Nanobody variants against a DUF6894 domain-containing protein from Bradyrhizobium

The target, a Bradyrhizobium DUF6894 domain-containing protein: MPRFHFHIMDGTDLFDRDGLQLPDVAAAKLEAIRLAGAVLSESRAGSIWQDQPWQMIVNDDPTPNTGLAHFTLTLTVRGSEAPTAT

The starting nanobody, numbered sequentially rather than by an antibody scheme: QLQLVESGGGLVQPGGSLRLSCAASGFIFDLFYMAWVRQPHGKGLEYIATISLADDTKYYSDSVKGRFTISRDNAKNTLYLQMNSLKPEDTAMYYCARLYSPGMLEGSYKGQGTQVTVSS

A model of the two together, with the target as the first chain:
């Protein structure tokens, strides 16, 4: 099975050194979504809520800027807080 | 308020067995890969067993393969390690660890640990 590396580029530089064997790119995209949910659910900094894009690079190398990127996942939150009803 | 609390360590003779537990709280347990990590006195950390989001896909280091079994109960937010055929070289502090991904040790969180001592 191909090996995919999931690199998080949110200022903490969480590089996926070992990678994960998955059957194809479709499986890697599902894993990217799950991993994003896990990481973002723990982020107190909340950079995504401050109009800062959140990015994950998925490639075939232990480092994020080497080798062929299969895809980049970019998450952006748009808008302002809704007014409180009271 | 993220907490991992290990228990079940103790003194055991070679060839004996122990079952470690890790109670997890303060995060969505089912979203994370979990692992057991050990540190022998004066040595570095060794990741010995890793488990996927469910009680299904498991990885073991060669040093424990066939003797240790990792498992999880997502309904109880609890991780387990069944340790059989214990050897003196298994003596270490054992930590429960939460991982974002099996290959992503950066950003992991580990508990305070439970001591396992294998000695005659």

Every structure and binding outcome here is computed, and none is measured.

1. In the starting binder, our first lead, L53 rests against target R34, while Y100 lies against target L14, A38, V39 and E42. Would L53Y/Y100M make it hold the target more firmly? No, less firmly, by prediction. The variant has no reliable modelled placement, so its contacts cannot be read. Losing the well-connected tyrosine is a plausible cause, but the two replacements are not separated.

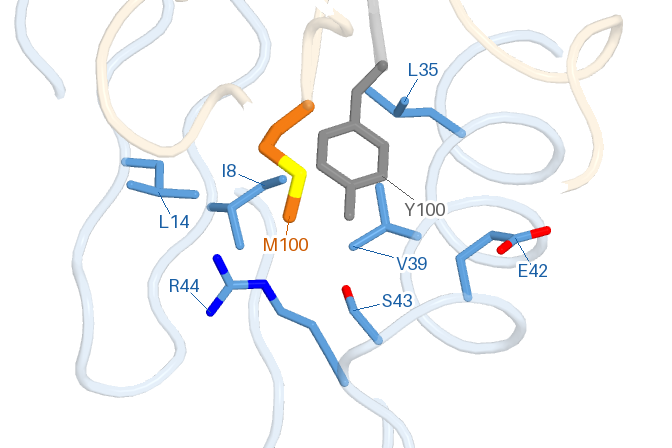
Y100M near target L14, L35, V39 and E42, with the old side chain gray, the new one orange and target residues blue. Dashes in these pictures mark polar contacts in a single prediction; the text counts only contacts that most of the models share.

2. Now change only that tyrosine, with the same target neighbours. Is Y100L harmful or helpful to the complex? Harmful, the prediction says, and no clear binding arrangement emerges. Leucine is hydrophobic but shorter and not flat, which suggests that greasiness alone does not satisfy this patch.

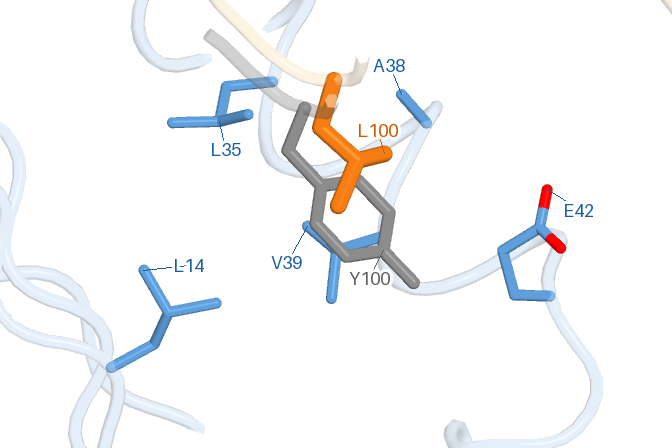
Y100L beside target L14, L35, A38, V39 and E42.

3. Binder G107 only grazes target L14, one of the residues that binder Y100 covers. Does Y100I/G107Y give a better binder, a worse one or an equivalent? A worse predicted binder, whose position on the target is uncertain. Branched isoleucine may be a poor substitute for a broad ring, though the added bulk at 107 could also matter.

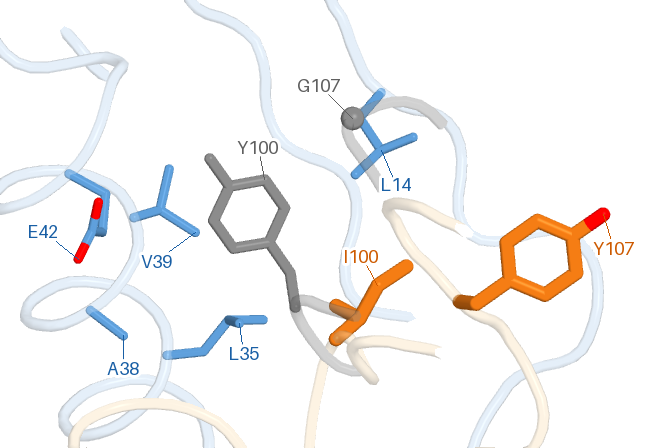
Y100I/G107Y with target L14, L35, A38, V39 and E42.

4. Binder R98 leans on target E42 and forms a salt bridge with it. How does R98L affect the favourability of binding? It is predicted to go down. There are no trustworthy new contacts to inspect, but leucine cannot pair with a carboxylate, so the missing positive charge is a likely reason.

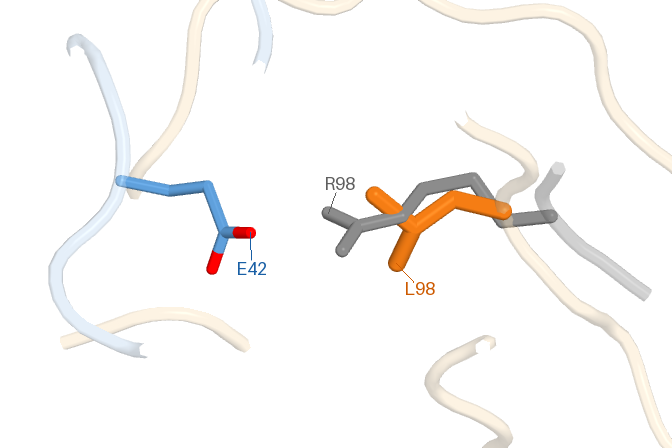
R98L beside target E42.

5. Binder Y33 sits at the fringe of target L20, E31 and R34. Would Y33D tighten the grip? No, the expected grip is looser, and the complex is poorly defined. Aspartate removes the ring and may bring a negative charge near target E31, and either could hurt.

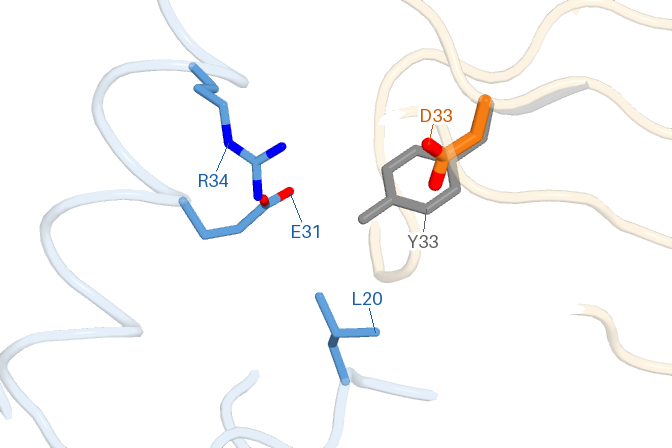
Y33D, laid onto the earlier design's pose, with target L20, E31 and R34.

6. Suppose we keep that ring beside the same target residues and remove only its hydroxyl. Does Y33F help or harm? It harms predicted binding, again leaving no dependable placement. The hydroxyl therefore seems to matter despite the light contact, perhaps as a partner for a polar target side chain.

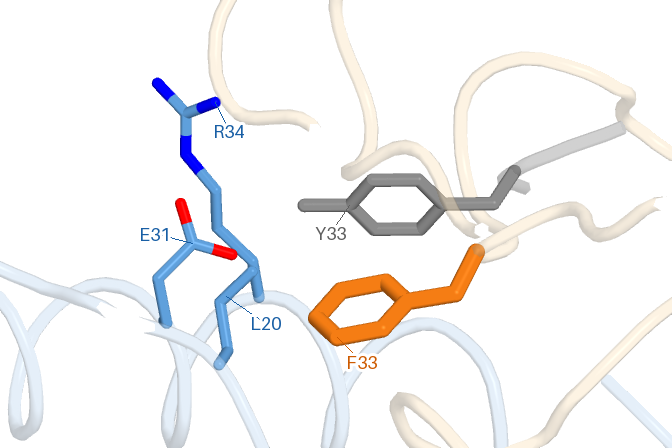
Y33F beside target L20, E31 and R34.

7. Return to binder Y100, spread across target L14, A38, V39 and E42. Is the Y100H binder better, worse or equivalent? Worse, as computed, with its contacts unresolved. Histidine is aromatic but smaller and more polar, so the patch appears to need more than just any ring.

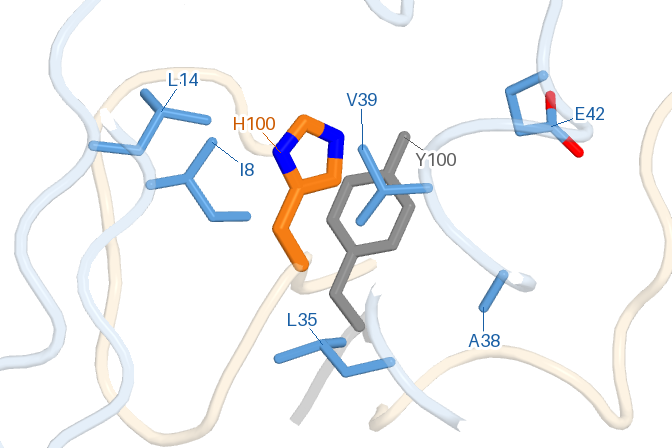
Y100H among target I8, L14, L35, A38, V39 and E42.

8. Binder K58 has no consistent contact with the target, and binder G103 just brushes target D16 and D18. What does K58T/G103H do to the favourability of binding? It is essentially unaffected in the prediction, so the starting design remains the current lead. The new H103 lies against target G19 and L20 and hydrogen-bonds to the backbone of that glycine, while binder M104 gains target L14. Extra contacts need not bring a net gain, and these do not reveal what offsets them.

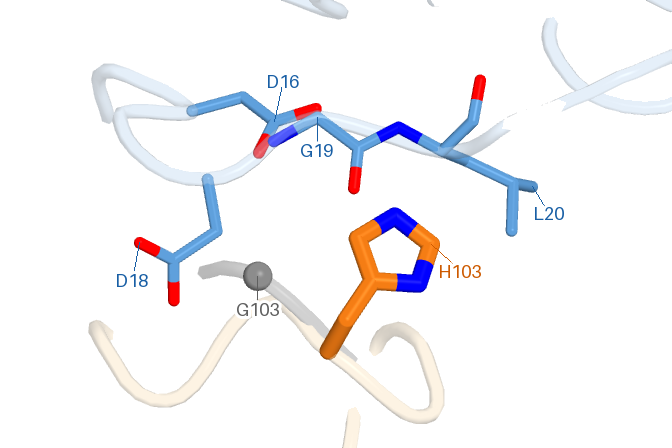
G103H beside target D16, D18, G19 and L20.

9. Take two lightly engaged binder residues, Y33 near target L20, E31 and R34, and G103 near target D16 and D18. Would Y33Q/G103A hold on more firmly? No, the predicted hold weakens, and no convincing complex forms. Glutamine may lack the reach and rigidity of tyrosine, in keeping with the other losses at 33, but the alanine could share the blame.

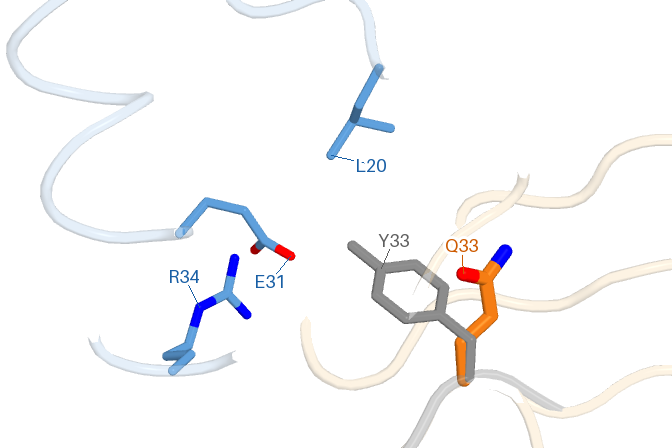
Y33Q, laid onto the earlier design's pose, with target L20, E31 and R34.

10. Binder F32 sits against A38 and E42 on the target's helix, and binder G103 still skims target D16 and D18. Is F32H/G103A helpful or harmful? Harmful in the model, which cannot place the binder with assurance. A polar ring may cover the target's alanine less well than phenylalanine does, although neither replacement is tested alone.

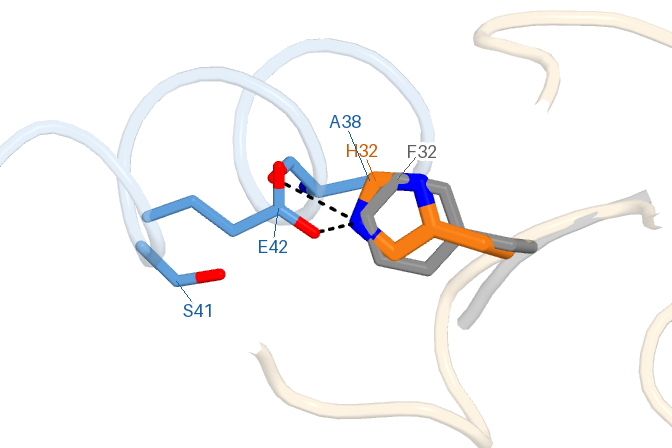
F32H beside target A38, S41 and E42.

11. Binder S101 makes no lasting contact with the target, though both its neighbours in the chain do. How would you judge S101L: better, worse or equivalent? A far better predicted binder, and it becomes the current lead. L101 nestles against target F6, D16, E31 and L35. Elsewhere, binder L31 gains target R34, and binder Y33 now touches and hydrogen-bonds to target E31. Leucine probably fills a partly hydrophobic hollow that serine leaves empty, steadying the surrounding interface. The hydrogen bond also offers a reason for the cost of Y33F.

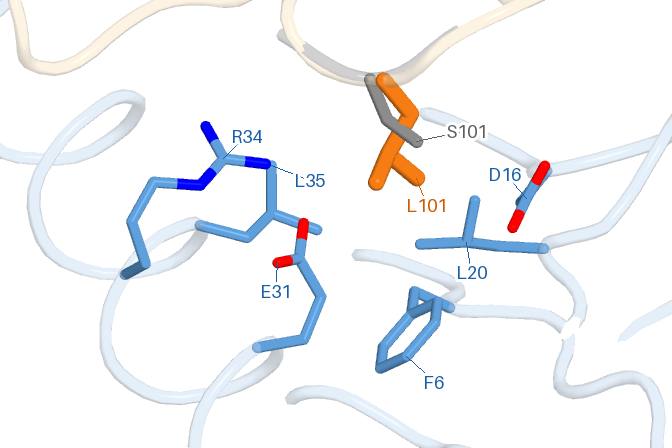
S101L among target F6, D16, L20, E31, R34 and L35.

12. In this lead, binder Y100 covers target L14, L35, A38, V39 and E42 and makes a backbone hydrogen bond to target R34. Binder F32 still meets target A38 and E42. How does the favourability of binding respond to F32H/Y100L? It falls sharply in the prediction, and the binding geometry becomes unclear. Y100L already hurts alone, and binder L101 apparently cannot make up for changing both rings along the target's helix.

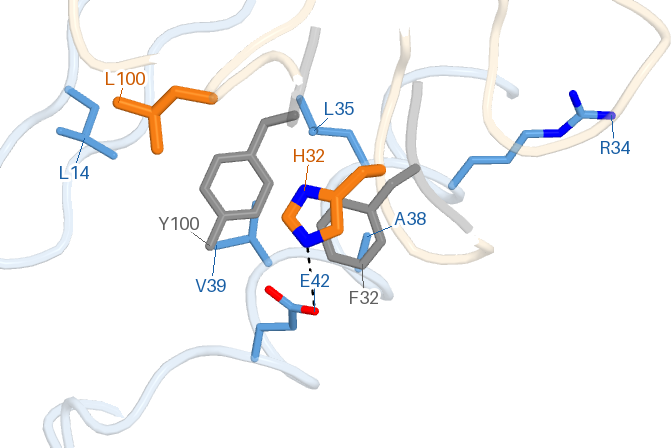
F32H/Y100L with target L14, R34, L35, A38, V39 and E42.

13. Binder R98 keeps its salt bridge to target E42, while binder G103 scarcely reaches target D18. Would R98G/G103I give a firmer hold? No, a far weaker one is predicted, with no settled placement. Loss of the charge pair would fit round 4, though a flexible glycine at 98 or a bulky isoleucine at 103 might also disturb the binder's loop.

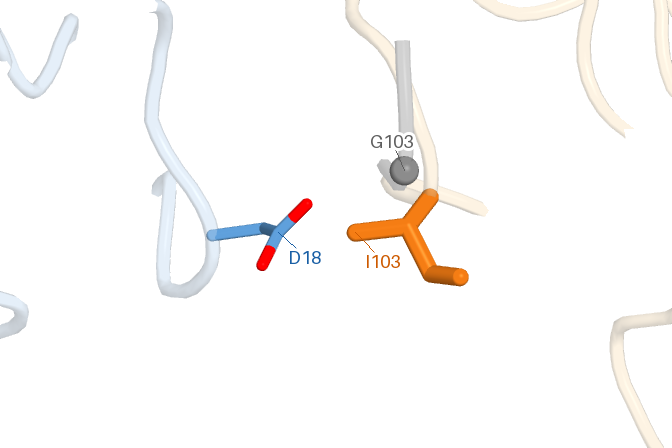
G103I beside target D18.

14. Binder S52 has no regular target partner, and binder G103 has only that glancing contact with target D18. Is S52A/G103H harmful or helpful? Helpful, by prediction, and both replacements join S101L in the current lead. Yet A52 finds no stable contact, H103 only grazes target D18, and binder L31 and L53 stop packing against target R34. The contacts do not explain the gain. G103H was part of a neutral pair in round 8, but the background differed, so we cannot hand the credit to S52A.

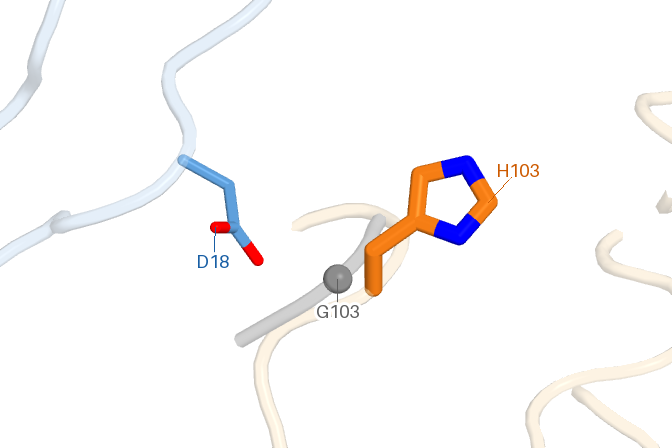
G103H beside target D18.

15. Binder L101 now rests on target F6, D16 and L35, and binder E106 hovers at the edge of target D13, L14 and F15. Does L101K/E106D make a better, worse or equivalent binder? A far worse one, as modelled, without interpretable contacts. Lysine might seem a good match for target D16, but burying its charge beside target F6 and L35 is probably costly. The shorter acid at 106 may contribute too.

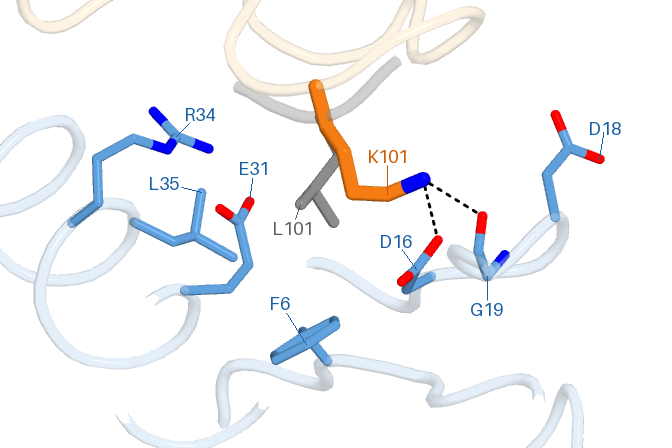
L101K among target F6, D16, D18, E31 and L35.

16. Consider again the salt bridge from binder R98 to target E42. What happens to the favourability of binding with R98W? It is computed to drop steeply, and the binder has no well-defined seat. Leucine, glycine and tryptophan differ greatly in size, yet all appear in losing variants, which points to the charge that none of them supplies.

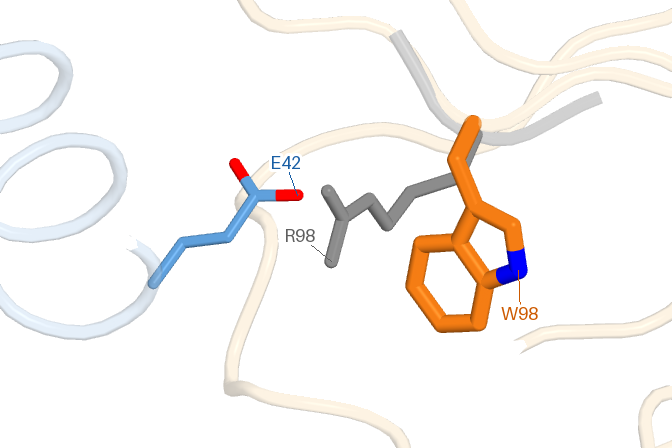
R98W beside target E42.

17. In the current lead, neither L53 nor A54 keeps up a contact with the target. Would L53P/A54L make the binder hold on more firmly? Yes, more firmly, according to the prediction, and the pair is carried forward. Both P53 and L54 press against target R34. Arginine has a hydrocarbon stem that nonpolar side chains can cover, and proline may also stiffen the binder's loop, but we cannot tell which replacement matters more.

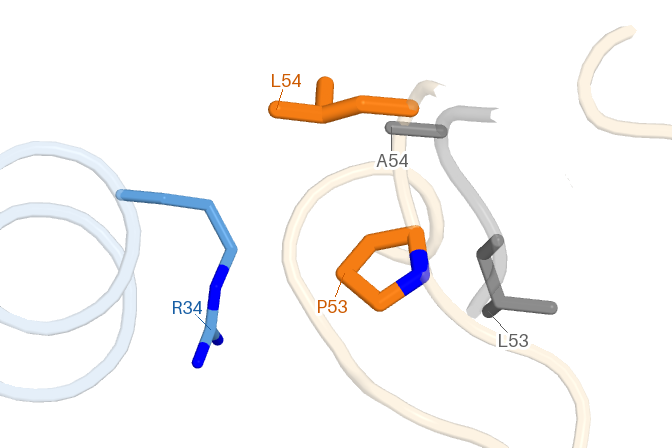
L53P/A54L beside target R34.

18. Binder L31 touches target A38 and makes a backbone hydrogen bond to target R34, while binder E106 skims target L14 and F15. Does L31E/E106V help or harm the complex? It is predicted to do great harm, so the current lead stays. V106 does settle against target L14, but the new glutamate only brushes target R34. Binder L54 also loses target R34, and binder Y100 loses target L14. A charged group probably suits the surface around target A38 poorly, though the valine may also be displacing the tyrosine.

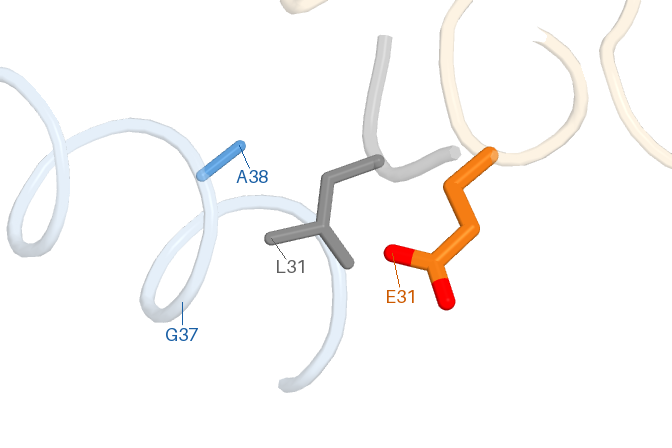
Binder replacement L31E beside target G37 and A38.

19. Binder L101 remains against target F6, D16 and L35, with binder E106 at the margin of target L14 and F15. What is your verdict on L101Y/E106I: better, worse or equivalent? Far worse in predicted binding, and it is not kept. Y101 touches target F6, D16, G19 and L20 and hydrogen-bonds to the aspartate, but no longer meets target L35. Binder I106 hardly reaches target L14, and binder Y100 loses that contact. Tyrosine may be too large to sit where leucine does, although the change at 106 prevents a clean attribution.

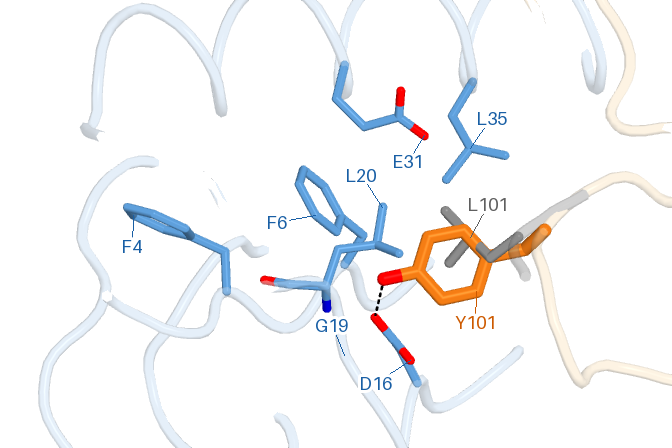
L101Y among target F6, D16, G19, L20 and L35.

The best design of the series comes from round 17 and carries S52A/L53P/A54L/S101L/G103H. It is predicted to bind far better than the start, and its interface is modelled with moderate confidence.

Its sequence: QLQLVESGGGLVQPGGSLRLSCAASGFIFDLFYMAWVRQPHGKGLEYIATIAPLDDTKYYSDSVKGRFTISRDNAKNTLYLQMNSLKPEDTAMYYCARLYLPHMLEGSYKGQGTQVTVSS

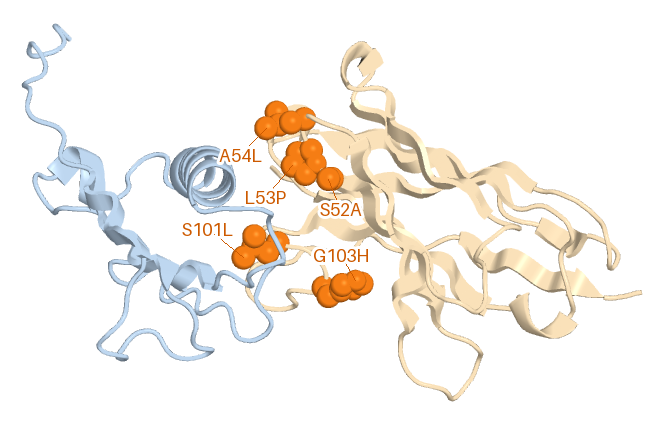
The whole final complex, with the target pale blue, the binder pale orange and side chains that differ from the start as orange spheres.

So what does this target want from a binder? The predictions favour nonpolar cover for its helix and the adjoining surface, with polar partners for its glutamates. The clearest gain comes from leucine at binder position 101, against target F6, D16 and L35. Next to it they favour tyrosine at 100, spanning target L14, L35, A38, V39 and E42. Arginine at binder position 98 pairs with target E42, and tyrosine at 33 hydrogen-bonds to target E31.

The remaining preferences are less certain because they rest on paired replacements. Binder L31 and F32 cover target A38, and binder P53 and L54 lie against target R34. Binder A52 and H103 are favoured together for no visible reason. Binder P102 and M104 touch target L20 and D16 respectively, but are never varied.

The predictions argue against removing the binder's positive charge at 98, its hydroxyl at 33 or its large ring at 100. More tentatively, they disfavour an acid at 31, histidine at 32, and a charged or bulky aromatic residue at 101. A side chain that matches the shape and polarity of its site is expected to do more than one that simply touches more of the target.